# Nanobody substitutions against an EthD family reductase

The target is an EthD family reductase from an unclassified Desulfovibrio, possibly a single domain of it.

Target sequence: MALKVIISYDGTGKDRFDRGYYCKNHIPHVRRVWEPFGLLDIRPFFPGIEREAQGTICISQCVFKDKAAMEAAFAAPGTQELMDDIPNFTDLPMQAGILSAMES

Starting nanobody, numbered sequentially along the chain: EVQLVESGGGLVQPGGSLRLSCAASGFHFSHYWMSWVRQAPGKGLEWVSYIGLIPEITNYADSVKGRFTISRDNSKNTLYLQMNSLRAEDTASYYCARGRGFSFEFDVWGQGTLVTVSS

Predicted complex (target, then binder):
Amino acid sequence: MALKVIISYDGTGKDRFDRGYYCKNHIPHVRRVWEPFGLLDIRPFFPGIEREAQGTICISQCVFKDKAAMEAAFAAPGTQELMDDIPNFTDLPMQAGILSAMES
Amino acid sequence: EVQLVESGGGLVQPGGSLRLSCAASGFHFSHYWMSWVRQAPGKGLEWVSYIGLIPEITNYADSVKGRFTISRDNSKNTLYLQMNSLRAEDTASYYCARGRGFSFEFDVWGQGTLVTVSS
Repeated sequence: MALKVIISYDGTGKDRFDRGYYCKNHIPHVRRVWEPFGLLDIRPFFPGIEREAQGTICISQCVFKDKAAMEAAFAAPGTQELMDDIPNFTDLPMQAGILSAMES
Repeated sequence: EVQLVESGGGLVQPGGSLRLSCAASGFHFSHYWMSWVRQAPGKGLEWVSYIGLIPEITNYADSVKGRFTISRDNSKNTLYLQMNSLRAEDTASYYCARGRGFSFEFDVWGQGTLVTVSS
């Protein structure tokens, strides 16, 4: 059963988040590292927030083949390279969680 | 610069509970797997639990399964260990450690916090 993972970054419109680097560099790097472990899709979203409001400024939805695939991907040696790349687009802490399927 | 600081240890009776905390500073806490490791007096190190980049990715040594719960709060740069149903054999210094997956190769350690379980 496919598993969804949400990766998110919370901050304000004033916090650095290089959307261009994220979409053009980081996301393709994620695909190269995680697709061999069963990543089926990754899509970034940038919620609209007012410049000074605290909120979620970036969400990436990852779809994995199943939970075992997700666990293997996150444990892979190349995953640390993905984590080490985060400062290239943001200083905000990464949040990650499993998104439960709700509907049929 | 890079530091892990444990707290929450102390003396507790068998069957009791404690919550350990580990405050991280000087590095991007959310980018690392984290572990608790313990050392009983006069014994070697025993790995207790790890938590991955996703908080739902956890595992425990058989000796603590069902009694201990690891968790993390990346917004507060803090790792936790909730210890329930404590036994005399849980008496140890508890260390938090920074890892890279479940290789058990830890490159940053805290100073430890002592947990004593005694009647």

All structures and binding effects here are predicted by computer rather than measured.

## Design 1: P to I at position 55

Predicted binding deteriorates after this substitution in the binder's CDR2, so the starting nanobody remains the reference, the best design so far. P55 only grazes the target's A96, yet isoleucine leaves no reliable bound structure. Proline may matter by restraining the loop.

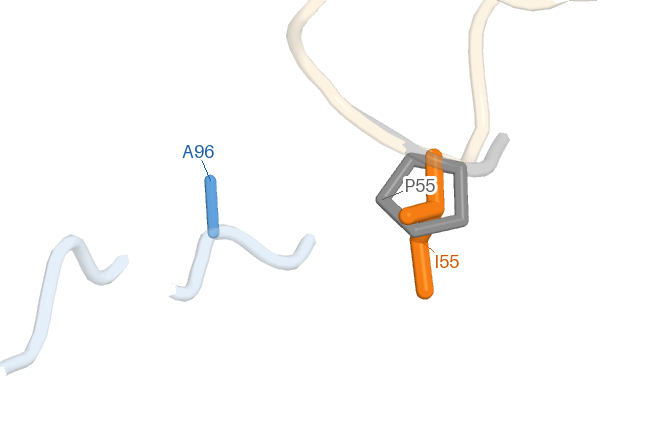
P to I at position 55, overlaid on the reference pose near A96, with the old side chain gray, the new orange and target residues blue. Throughout, dashed lines are the polar contacts of just the one model drawn; the text goes by what most predictions agree on, which may be fewer bonds.

## Design 2: L to E at position 53, I to L at position 54

With this CDR2 pair, the binder is predicted to bind less readily. L53 lies against the target's F74 and M83, and I54 against its V5, M70, F74 and A96. The variant cannot be placed with confidence. Burying a charge in this hydrophobic patch is probably costly, although reshaping position 54 may contribute.

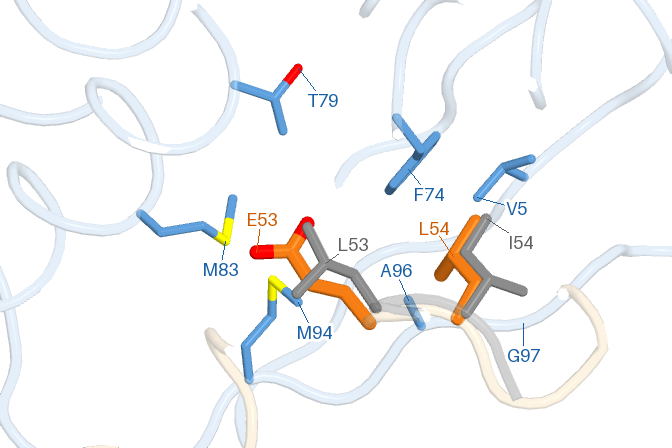
L to E at 53 and I to L at 54, overlaid on the reference pose near target V5, F74, M83 and A96.

## Design 3: S to P at position 30, Y to L at position 32

Judged against the reference, this CDR1 pair confers diminished predicted binding. S30 hydrogen-bonds to the backbone of target M94, and Y32 rests on target Q80. Proline cannot donate a hydrogen bond and leucine has less reach, so either might explain the uncertain pose.

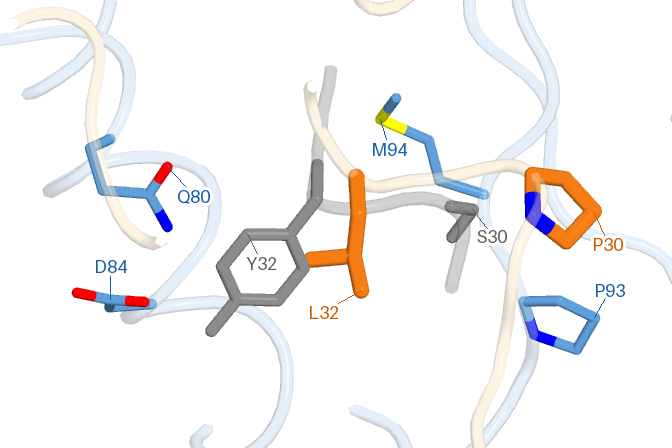
S to P at 30 and Y to L at 32, with target Q80 and M94.

## Design 4: F to L at position 104

This CDR3 substitution outperforms the reference in prediction and is carried forward. Neither side chain touches the target consistently, but the binder's I57 gains contact with target E71. Any benefit seems indirect, perhaps through how the loops settle.

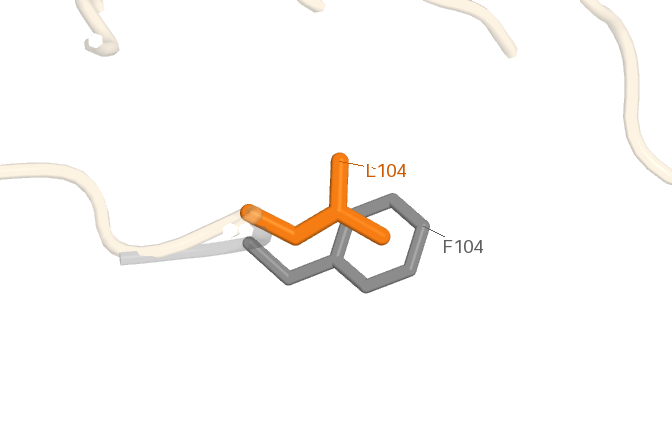
F to L at 104, with no target residue close enough to draw.

## Design 5: S to V at position 30, H to I at position 31

The predicted consequence for complex formation is a large loss. The binder's H31 hydrogen-bonds through its backbone to target Q80, bonds to the backbone of target M83, and nestles against M83, I86 and P87. Valine and isoleucine strip the polar side chains from both CDR1 positions, plausibly explaining why no dependable pose emerges.

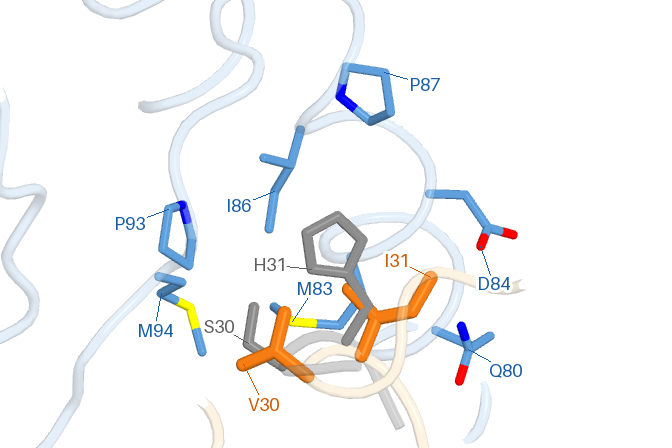
S to V at 30 and H to I at 31, with target Q80, M83, I86, P87 and M94.

## Design 6: R to N at position 100

Predicted binding deteriorates after this CDR3 substitution. The long side chain of R100 leans on target Q80, whereas asparagine gives no trustworthy placement. Lost reach or lost charge could be responsible.

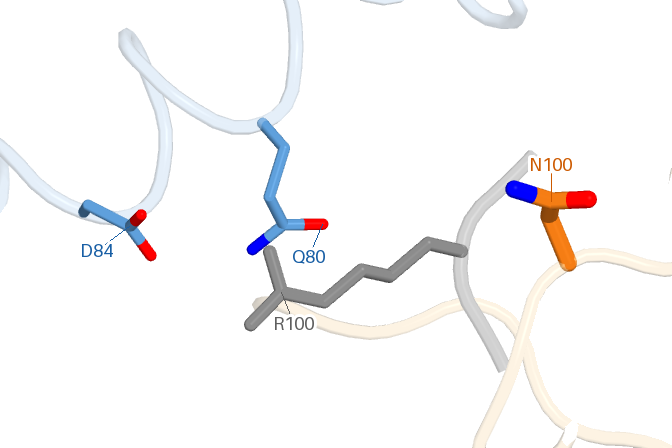
R to N at 100, overlaid on the reference pose near target Q80 and D84.

## Design 7: L to R at position 53, I to F at position 57

The binder is now predicted to bind far less readily, and its pose is unresolved. In the reference, L53 and I57 flank target F74, with I57 also meeting M70 and E71. A long, charged arginine seems ill suited to this mostly nonpolar surface, but its effect is not separated from that of the new ring.

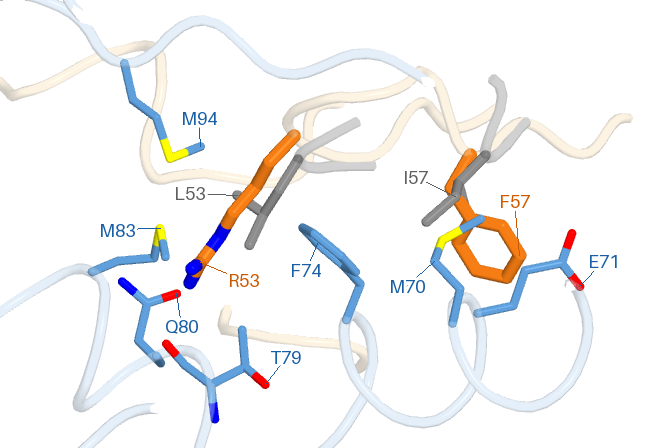
L to R at 53 and I to F at 57, overlaid on the reference pose near target M70, E71, F74 and M83.

## Design 8: S to T at position 30, L to Y at position 53

Against the reference, this pair confers weaker predicted binding. T30 keeps the hydrogen bond to target M94. Y53 retains target F74 and M83, adds T79 and hydrogen-bonds to Q80. The binder's R100 also gains a salt bridge to target D84, and its G101 backbone bonds to Q80.

However, the binder's H28 and H31 both leave target P87, and H31 loses its bond to M83. The new interactions apparently fail to repay this disturbance of CDR1.

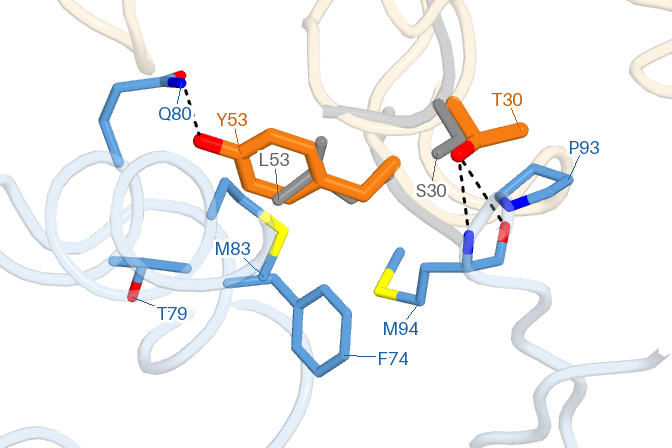
S to T at 30 and L to Y at 53, with target F74, T79, Q80, M83 and M94.

## Design 9: G to W at position 101, F to I at position 102

This CDR3 pair falls far below the reference in prediction. G101 just brushes target A75, while F102 rests against it. No convincing complex is modelled, perhaps because tryptophan crowds the helix or because the loop needs glycine's flexibility. Isoleucine may share the blame.

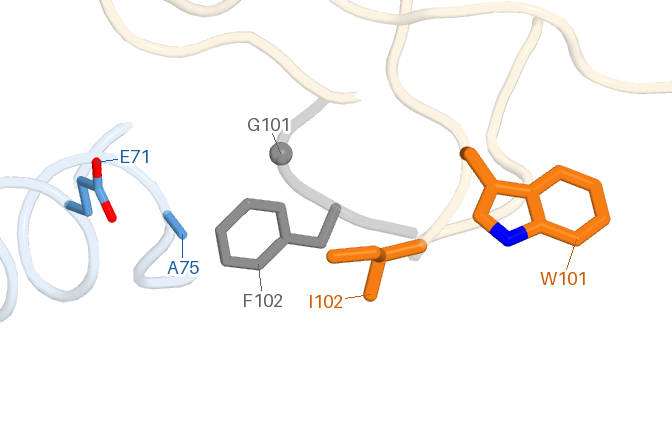
G to W at 101 and F to I at 102, with target E71 and A75.

## Design 10: I to F at position 57, F to M at position 102

The expected consequence for complex formation is a loss. M102 still meets target A75. F57 keeps target E71 and F74 but gives up M70, and the binder's E56 loses target I98. The flat ring may seat CDR2 less snugly than isoleucine, though neither substitution is isolated.

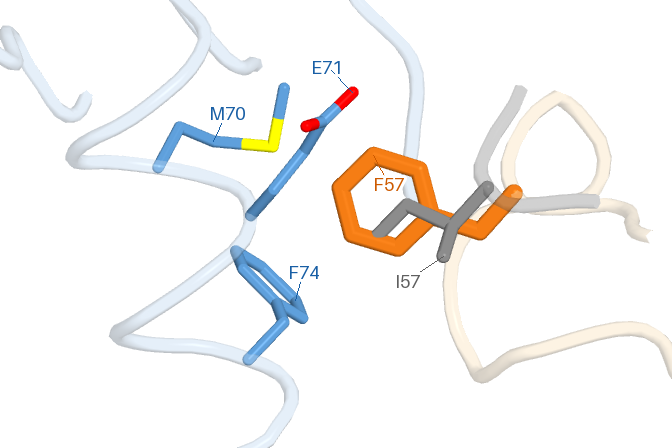
I to F at 57, with target M70, E71 and F74.

## Design 11: S to R at position 30, L to Q at position 53

Predicted binding deteriorates sharply, leaving no credible pose. Arginine puts bulk where S30 closely approaches the backbone of target M94, and glutamine brings a polar amide to target F74 and M83. Both are plausible mismatches.

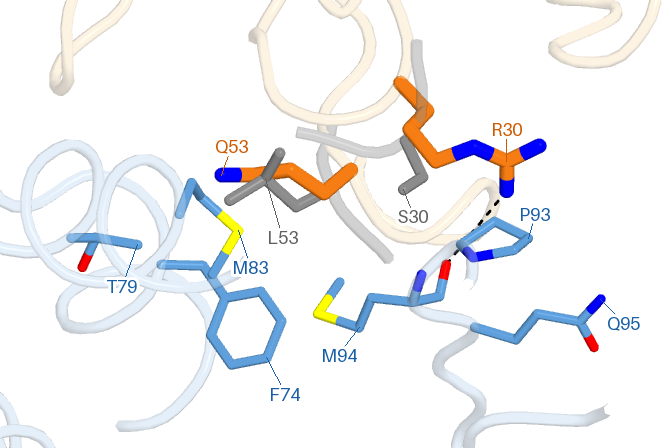
S to R at 30 and L to Q at 53, with target F74, M83 and M94.

## Design 12: L to I at position 53, G to S at position 99

With this pair, the binder is predicted to bind less readily and cannot be positioned reliably. G99 in CDR3 has no persistent target contact. Isoleucine is as hydrophobic as leucine but branches nearer the backbone, so the fit against target F74 and M83 may depend on shape. A contribution from serine remains possible.

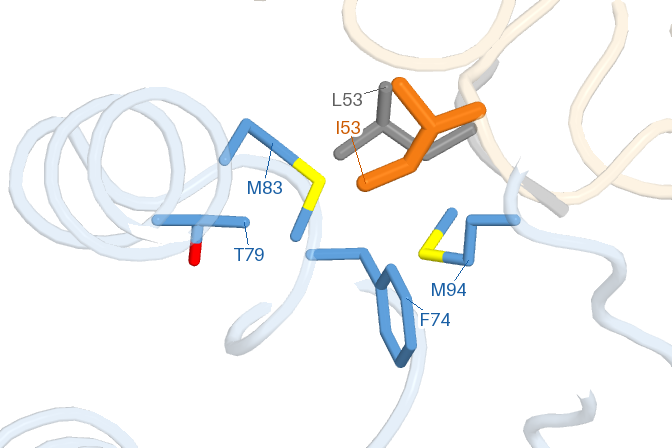
L to I at 53, with target F74, T79 and M83.

## Design 13: L to F at position 53

Judged against the reference, this substitution confers greatly diminished predicted binding. The pose becomes uncertain, suggesting that hydrophobicity alone cannot replace leucine's fit against target F74 and M83. Size is not the whole explanation: tyrosine keeps a pose in design 8, possibly helped by its bond to target Q80.

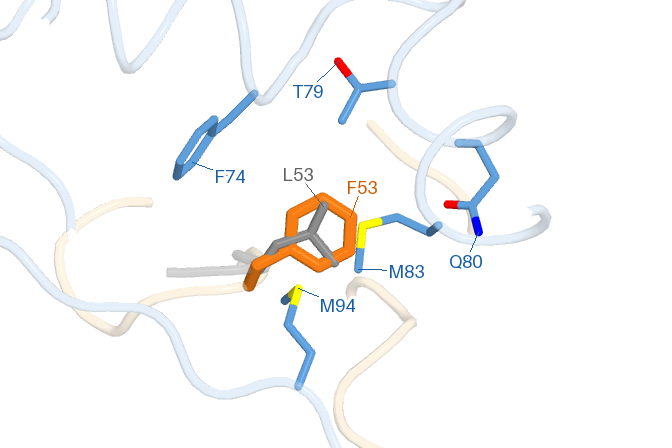
L to F at 53, with target F74, Q80 and M83.

## Design 14: S to K at position 30, E to R at position 56

This pair underperforms the reference by a wide predicted margin, with no settled pose. Lysine replaces the compact hydroxyl at target M94, while arginine reverses the charge of a CDR2 residue lying against target I98. Either long, positive side chain could be hard to accommodate.

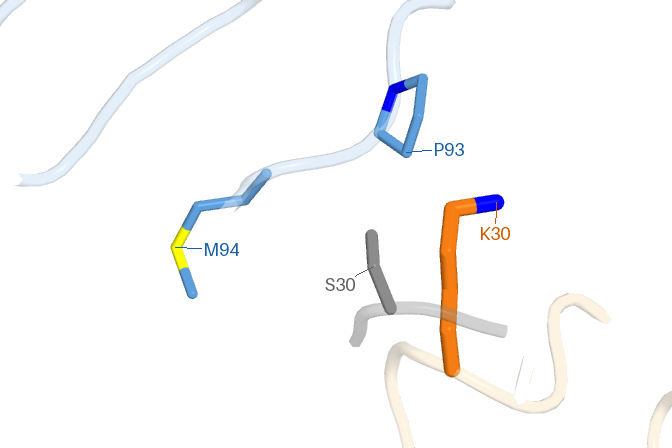
S to K at 30, with target P93 and M94.

## Design 15: H to K at position 28, I to Y at position 54

The predicted consequence for complex formation is a large loss. H28 in CDR1 rests on target P87, and I54 in the current reference tucks among target V5, M70, F74 and G97. The variant's placement is doubtful. Tyrosine may overfill that recess, and lysine lacks a ring to lay against proline.

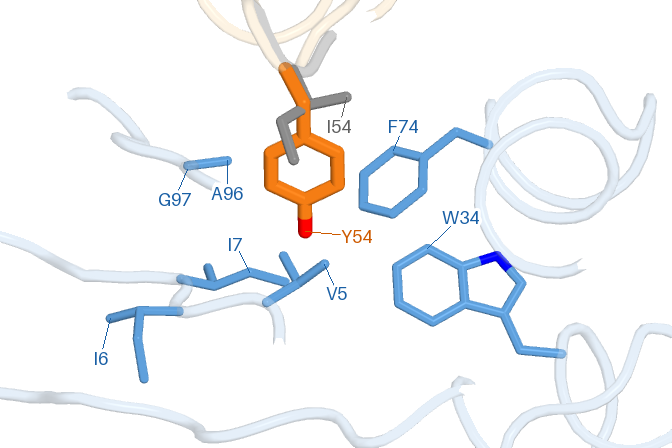
I to Y at 54, overlaid on the reference pose near target V5, F74, A96 and G97.

## Design 16: S to N at position 30, L to I at position 53

Predicted binding deteriorates markedly, without a reliable pose. Asparagine can hydrogen-bond, but may not match serine's geometry at target M94. Isoleucine again replaces leucine beside target F74 and M83, so the cost cannot be assigned to one position.

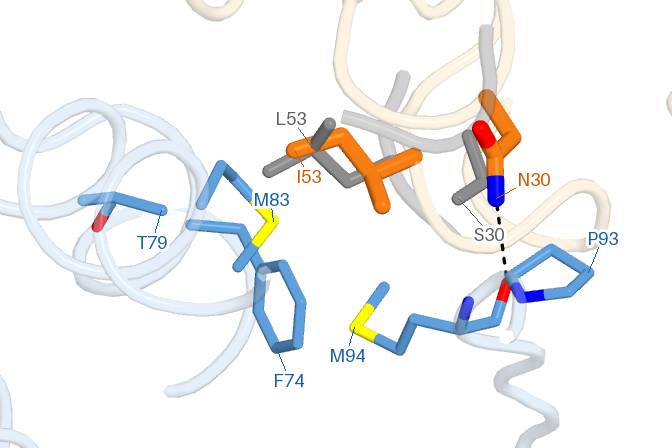
S to N at 30 and L to I at 53, with target F74, M83 and M94.

## Design 17: I to V at position 54, F to G at position 102

The binder is now predicted to bind more readily, and this design becomes the reference. V54 gives up target V5 and M70, keeps F74 and G97, and adds A96 and I98. G102 loses the contact with target A75. The smaller valine may let CDR2 settle against the target strand, although removing the CDR3 ring could also help.

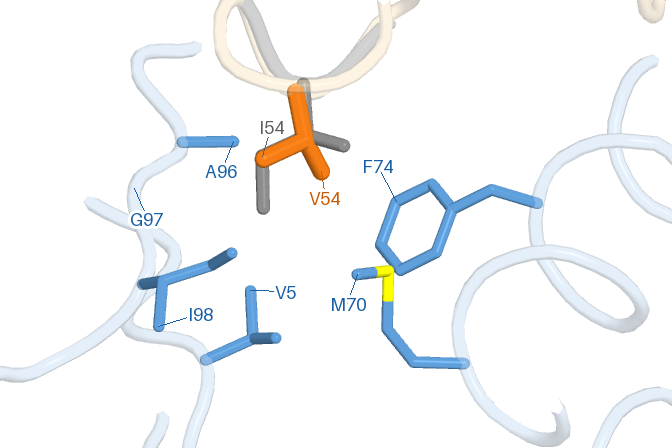
I to V at 54, with target F74, A96, G97 and I98.

## Design 18: G to Q at position 99, G to A at position 102

Judged against the reference, this CDR3 pair confers improved predicted binding and is kept. A102 restores contact with target A75 using only a methyl group. Q99 makes no lasting target contact, and the binder's R100 leaves target Q80. Replacing the glycines may also steady the loop, so alanine's contact cannot take sole credit.

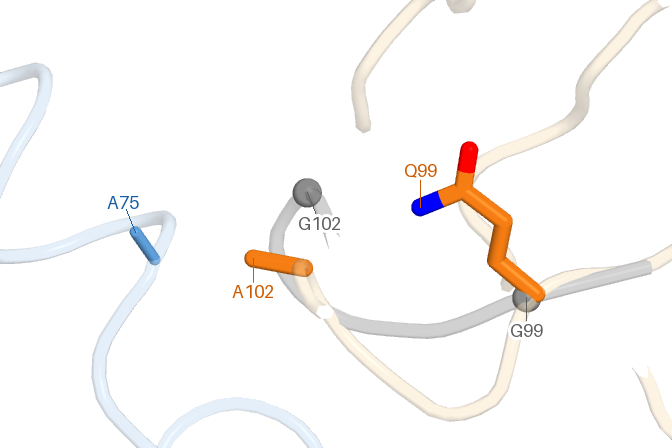
G to Q at 99 and G to A at 102, with target A75.

## What this target wants from a binder

Design 18 is the best overall, with a confidently modelled interface and far better predicted binding than the start. It carries I to V at position 54, G to Q at position 99, F to A at position 102 and F to L at position 104.

Final sequence: EVQLVESGGGLVQPGGSLRLSCAASGFHFSHYWMSWVRQAPGKGLEWVSYIGLVPEITNYADSVKGRFTISRDNSKNTLYLQMNSLRAEDTASYYCARQRGASLEFDVWGQGTLVTVSS

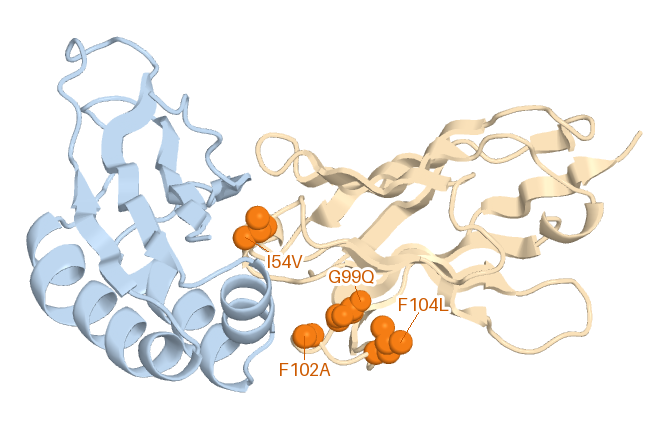
The final complex, with the target pale blue, the binder pale orange and side chains that differ from the start as orange spheres.

In CDR1, the predictions favor histidines at 28 and 31 against target P87, with H31 also hydrogen-bonding to the helix bearing Q80 and M83. They favor a small hydroxyl at 30, which joins the binder's framework N74 in bonding to the backbone of target M94.

In CDR2, they favor aliphatic side chains around target F74: leucine at 53, valine at 54 and isoleucine at 57. The binder's P55 and E56 follow the target strand at A96 and I98. In CDR3, alanine at 102 suffices to meet target A75, alongside the binder's W33, and changes away from the contact surface can help, as at 104.

The predictions discourage replacing L53, placing long charged residues at 30, and adding large rings at 54, 57 or 101, though most of that evidence comes from paired substitutions. They favor a close fit that preserves CDR1's hold over new contacts gained at its expense.